A tyrosine on a loop of the target was the most distinctive residue of this site, with side chains from across the starting binder gathered around it. The target was the bacillithiol system redox-active protein YtxJ from Cytophagales, and the binder was a helical minibinder of 68 residues. Every structure and binding effect here was predicted by a model, and none was an experimental finding.

The target sequence: MFKNLFGSGSEKKSTKSIPWETLQTAAQFGELISSSQKQPVLIFKHSTRCAVSVSVLARLEQSWEAEEMKGIKPYFLDLIRFREVSDLVAEKLKILHESPQVILVLNGEAFYEDSHYGILYEEIKAALANA

The starting binder: QPLLEQASSLFGGNPNVPFTLEDAERLFNYIQTEEGYRDMVAVFKEAKGNPELRAQKLKELLEKIKAQ

That tyrosine was the target's Y117, and the binder met it with L10, I31, Y37, M40 and F44. Around this cluster, the binder's E34, K45 and K48 formed salt bridges with the target's R59, E123 and D114, respectively. Mutations were always made in the binder, and each design was built on the best design so far and compared with it.

We began with E34A, in the third helix, where the glutamate paired with the target's R59. The mutation was predicted to be tolerated. Alanine made no lasting contact, which suggested that this salt bridge contributed little. With no gain, the starting design stayed.

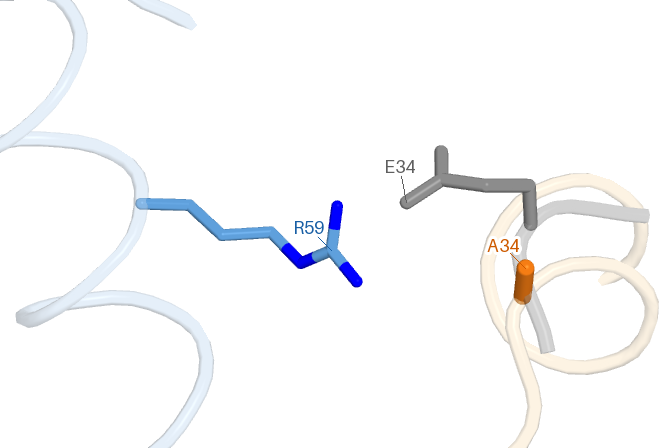
E34A beside the target's R59, with the old side chain in gray, the new one in orange and target residues in blue. These views use one predicted model apiece and draw its polar contacts as dashes; the description keeps to bonds found in a majority of the models.

R54E reversed a charge in the fourth helix, where the arginine only grazed the target's H116. This was a much poorer predicted binder, and the model could not place it reliably. So light a contact hardly explained the loss, though the target's nearby E98 may have repelled a glutamate.

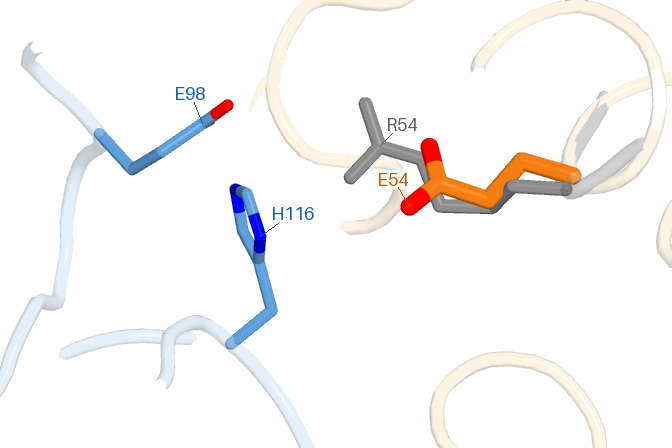
R54E laid onto the earlier design's pose, with the target's E98 and H116.

Y37S replaced a third-helix tyrosine that lay against the target's R59 and Y117. It was predicted to be damaging. The binding arrangement became uncertain, perhaps because serine gave up the ring's packing without supplying anything comparable.

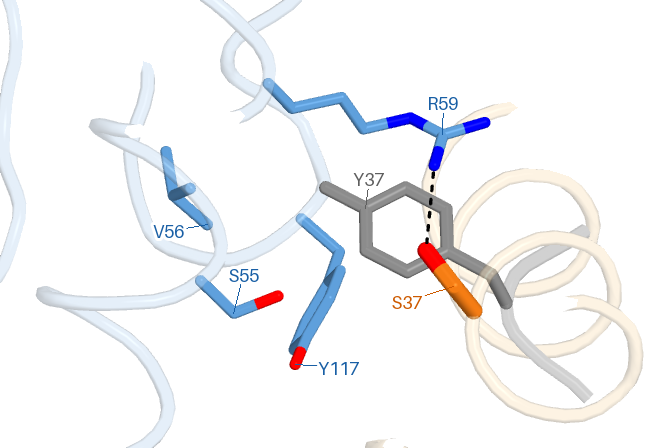
Y37S with the target's S55, V56, R59 and Y117.

Next came A42V/F44W, both in the third helix. A42 had no regular contact with the target, while F44 rested on its H116 and Y117. The pair was predicted to be advantageous and became the best design so far. Tryptophan kept the same partners and valine stayed clear of the target. Either a broader ring or altered packing within the binder could have helped, and this design could not separate them.

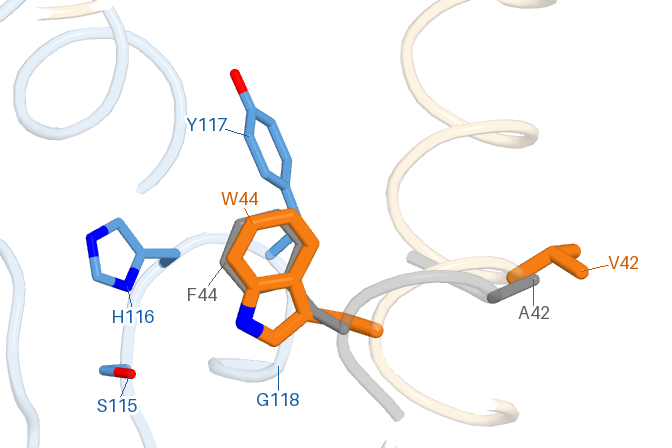
A42V/F44W with the target's loop from S115 to G118.

Y37D/K48A removed both the ring against the target's R59 and Y117 and a loop lysine's salt bridge to the target's D114. Predicted binding was about unchanged, and the pair was not kept. Aspartate hydrogen-bonded to the target's S55 and took over the salt bridge to R59 from the binder's E34. A48 made no contact, and the binder's I31 left Y117. The new polar interactions may have offset these losses.

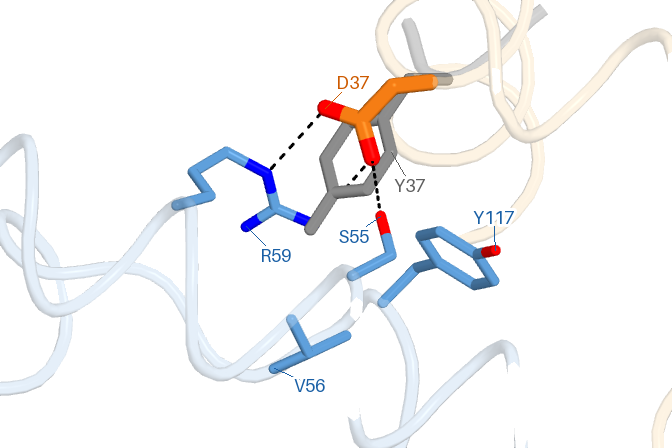
Y37D with the target's S55, V56, R59 and Y117.

In L3S/Y37F, a first-helix leucine with no persistent target contact became serine, and the tyrosine against the target's R59 and Y117 lost its hydroxyl. The result was a far poorer predicted binder. No dependable complex emerged, and the loss could not be assigned to either mutation from this design alone.

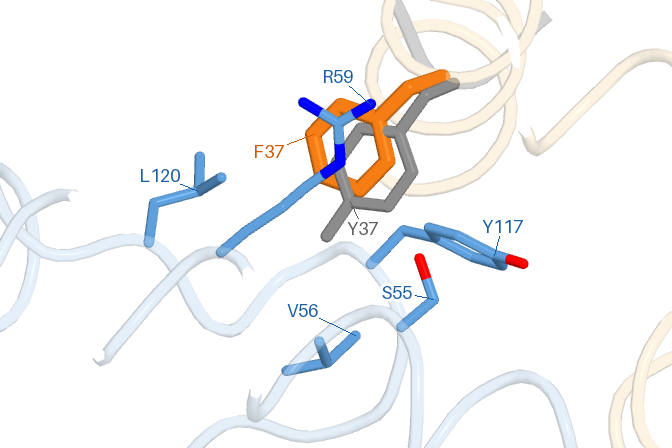
Y37F with the target's S55, V56, R59, Y117 and L120.

M40F put a ring in place of the third-helix methionine that touched the target's Y117. The model predicted it to be severely damaging. Phenylalanine still reached Y117, so the contacts gave no explanation. Possibly a flexible chain fitted this crowded spot better than a rigid ring.

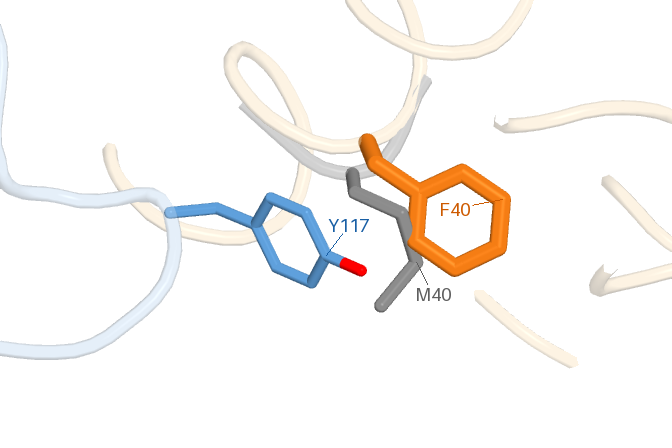
M40F beside the target's Y117.

Then L3S was made alone, at a leucine that stood apart from the target. It gave a much poorer predicted binder. Serine made no contact either, but the binder's F28 lost its hold on the target's A51. The leucine probably supported the binder's own fold, and its removal could have accounted for the earlier L3S/Y37F result.

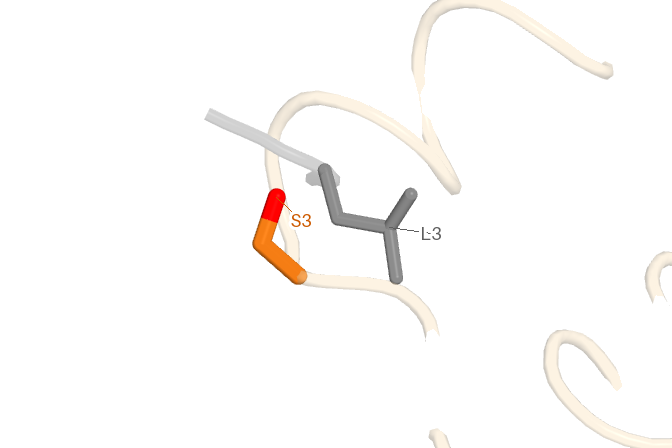
L3S, with no target residue close enough to be drawn.

A7Y/W44F enlarged a first-helix alanine that did not engage the target and shrank the ring on the target's H116 and Y117. Together they were predicted to be damaging. Y7 lay against the target's V52 and hydrogen-bonded to Y117, while F44 kept the tryptophan's partners. Added contacts were thus no guarantee of improvement, and the bulk at position 7 may have strained the fit.

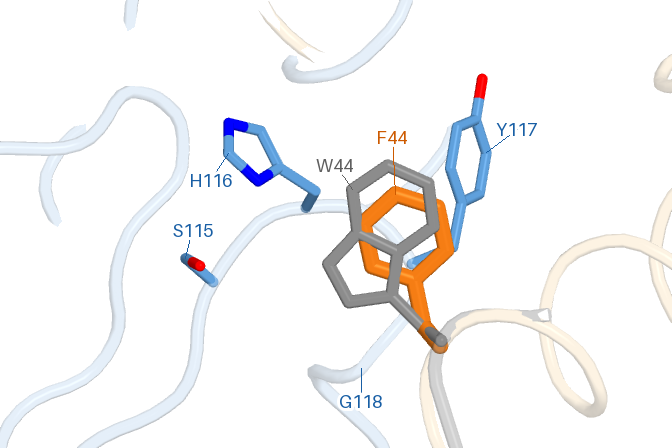
W44F with the target's S115, H116, Y117 and G118.

I31G/Y37F changed a second-helix isoleucine touching the target's Y117, along with the tyrosine against R59 and Y117. This combination was predicted to be tolerated, though it was not adopted. Glycine only brushed Y117, and F37 kept both partners while adding the target's L120. A large side chain at position 31 seemed dispensable, at least in this pairing.

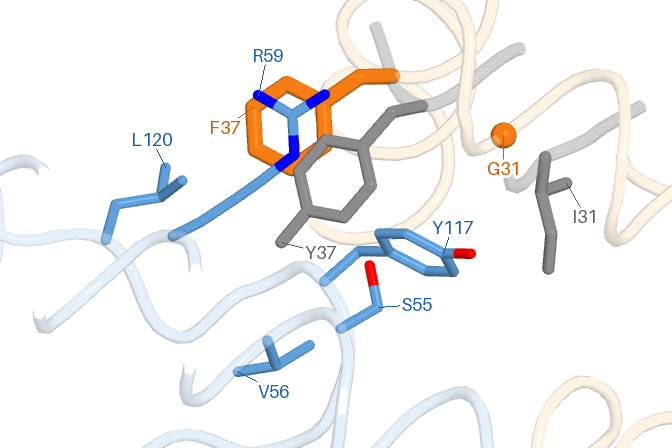
I31G/Y37F with the target's S55, V56, R59, Y117 and L120.

L10F/E34A altered the first-helix leucine, which by then touched only the target's V52, and the glutamate paired with R59. It was a poorer predicted binder. F10 reached both V52 and Y117, but the salt bridge went, and the binder's F28 and I31 lost the target's A51 and Y117, respectively. Since E34A had been neutral earlier, crowding by the new ring was the likelier cause.

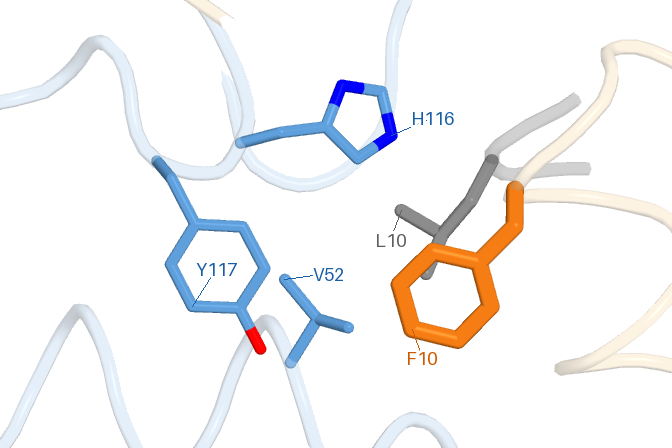
L10F with the target's V52, H116 and Y117.

L10F/Y37L swapped the leucine on the target's V52 for a ring, and the ring on R59 and Y117 for a leucine. The prediction was that this would be highly damaging. The model found no convincing placement. Extra bulk at position 10 and the loss of a flat face at 37 could both have contributed.

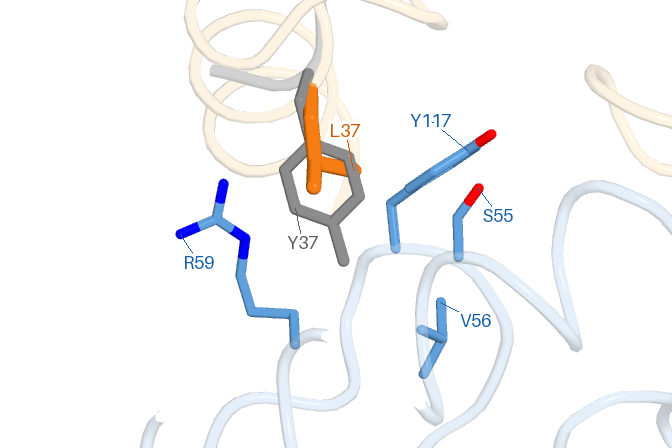
Y37L with the target's S55, V56, R59 and Y117.

In Q6L/I31T, the first-helix glutamine had hydrogen-bonded to the backbone of the target's R49 and A51 and touched C50, while the isoleucine had leaned on Y117. This was a better predicted binder, and both mutations were carried forward. L6 only skimmed the target's A51 and V52, and T31 stayed against Y117. The glutamine's hydrogen bonds were apparently expendable, but the contacts explained neither the gain nor which mutation supplied it.

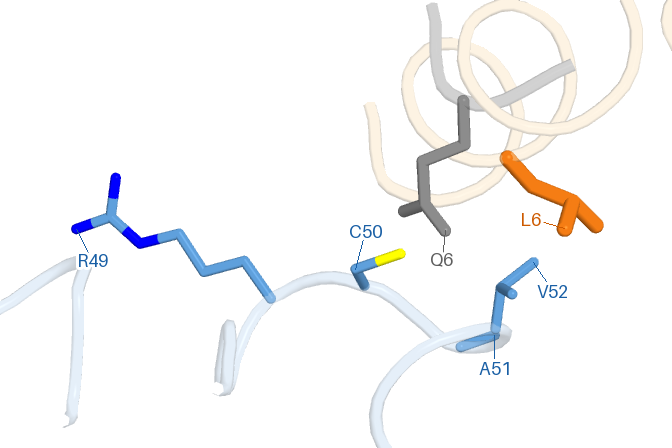
Q6L with the target's R49, C50, A51 and V52.

Y37F was now made by itself, on the ring that met the target's R59 and Y117. It was predicted to be damaging. Phenylalanine kept those partners and added L120, and the binder's F28 reached the target's S55. The hydroxyl may have suited the polar surroundings of the arginine, although its loss had been absorbed alongside I31G.

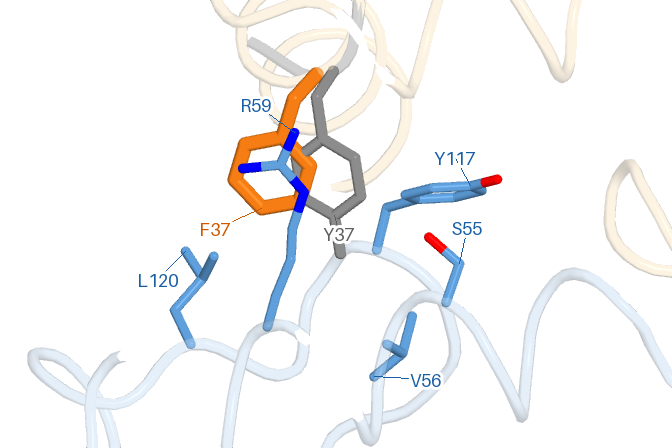
Y37F with the target's S55, V56, R59, Y117 and L120.

Y37F/W44F combined that mutation with a smaller ring in place of the tryptophan on the target's H116 and Y117. Again the design was a poorer predicted binder. F37 touched R59, Y117 and L120, and F44 held the same loop residues as before. Y37F alone might have been enough to cause the decline.

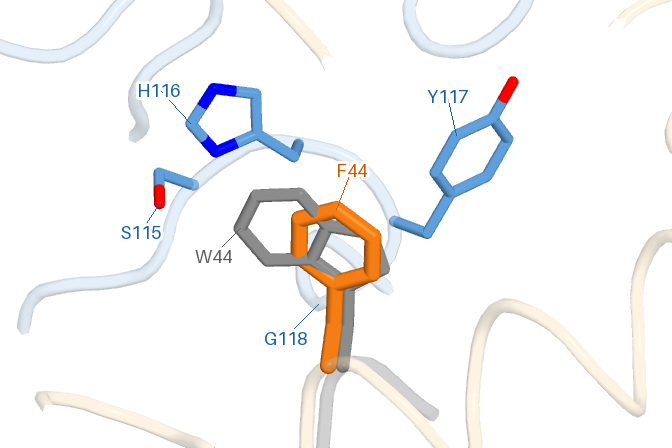
W44F with the target's loop residues S115 to G118.

G13K replaced a loop glycine that had no sustained contact with the target. The mutation was predicted to be advantageous, giving a new best design so far. Lysine also stayed off the target, while the binder's F28 gained contact with the target's S55. The effect was presumably indirect, perhaps through a less flexible loop or a change in overall charge.

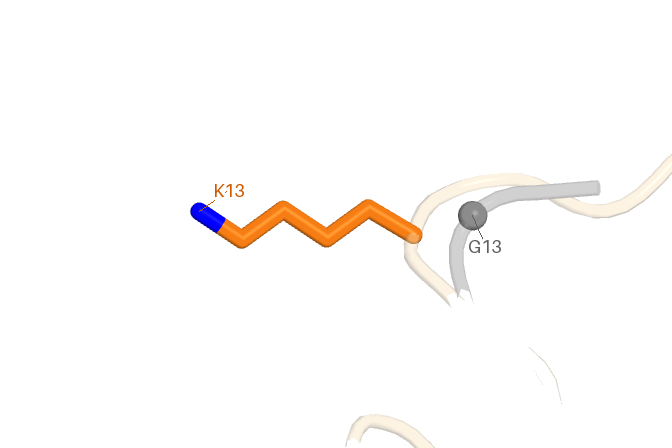
G13K, with no target residue near enough to be drawn.

W44F was then made alone, at the ring resting on the target's H116 and Y117. It produced a better predicted binder and was kept. Phenylalanine retained both partners, and the binder's K45 gained a salt bridge to the target's D114, along with packing and a backbone hydrogen bond at G118. The smaller ring may have let the helix settle closer. In hindsight, the earlier losses with W44F probably came from the accompanying mutations, and the gain with F44W may have come from A42V, though the backgrounds differed.

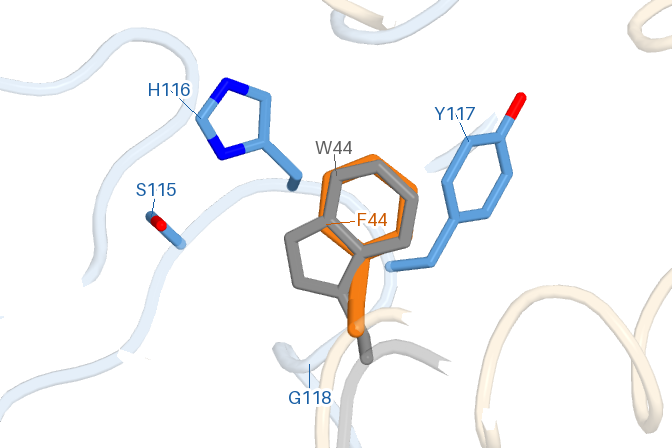
W44F beside the target's S115, H116, Y117 and G118.

V41A/F44Y trimmed a third-helix valine touching the target's Y117 and L120 and added a hydroxyl to the ring on H116 and Y117. The pair was predicted to be damaging. A41 kept only L120, Y44 retained its partners, and the binder's K45 moved against the target's E123. The binder's E5 lost the target's R49, and its S9 lost V52 and a hydrogen bond to H116. Either thinner packing or the hydroxyl could have shifted the binder.

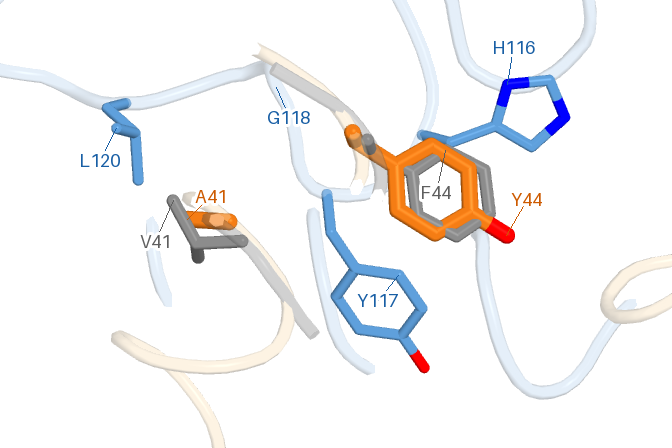
V41A/F44Y with the target's H116, Y117, G118 and L120.

The best design overall therefore carried Q6L/G13K/I31T/A42V, with phenylalanine restored at position 44. It was a far better predicted binder than the start, and its interface was modelled with confidence.

The final binder: QPLLELASSLFGKNPNVPFTLEDAERLFNYTQTEEGYRDMVVVFKEAKGNPELRAQKLKELLEKIKAQ

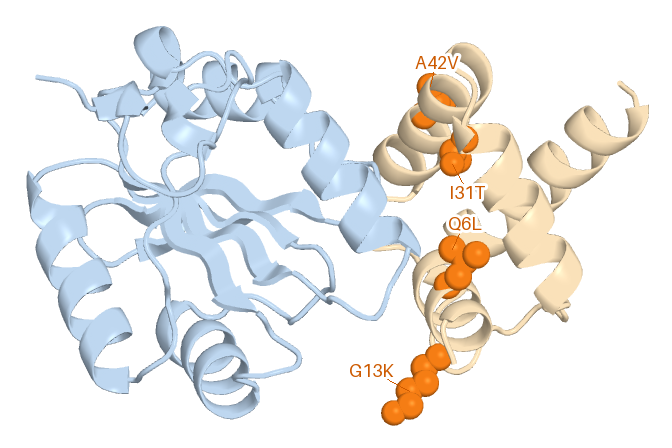
The final complex, with the target in pale blue, the binder in pale orange and side chains that differ from the start as orange spheres.

So what did this target want? The predictions favored enclosing its Y117 with the binder's T31, Y37, M40, V41 and F44. That meant a flexible methionine at 40, a compact aromatic ring at 44, and probably valine at 41, while 31 could be small. Position 37 favored tyrosine, although aspartate paired with the target's R59 was tolerated alongside K48A.

Around that center, the binder's S9, L10 and F28 covered the target's helix at A51, V52 and S55, and its E5 lay against R49 and C50. The binder's K45 and K48 met the target's acidic D114, with K45 also reaching E123, whereas the salt bridge from E34 appeared optional.

The predictions argued against a ring at 40, against serine or a lone phenylalanine substitution at 37, and, less certainly, against rings at 7 and 10. They also favored keeping the binder's L3 and R54, whose replacement was very costly despite little or no contact with the target.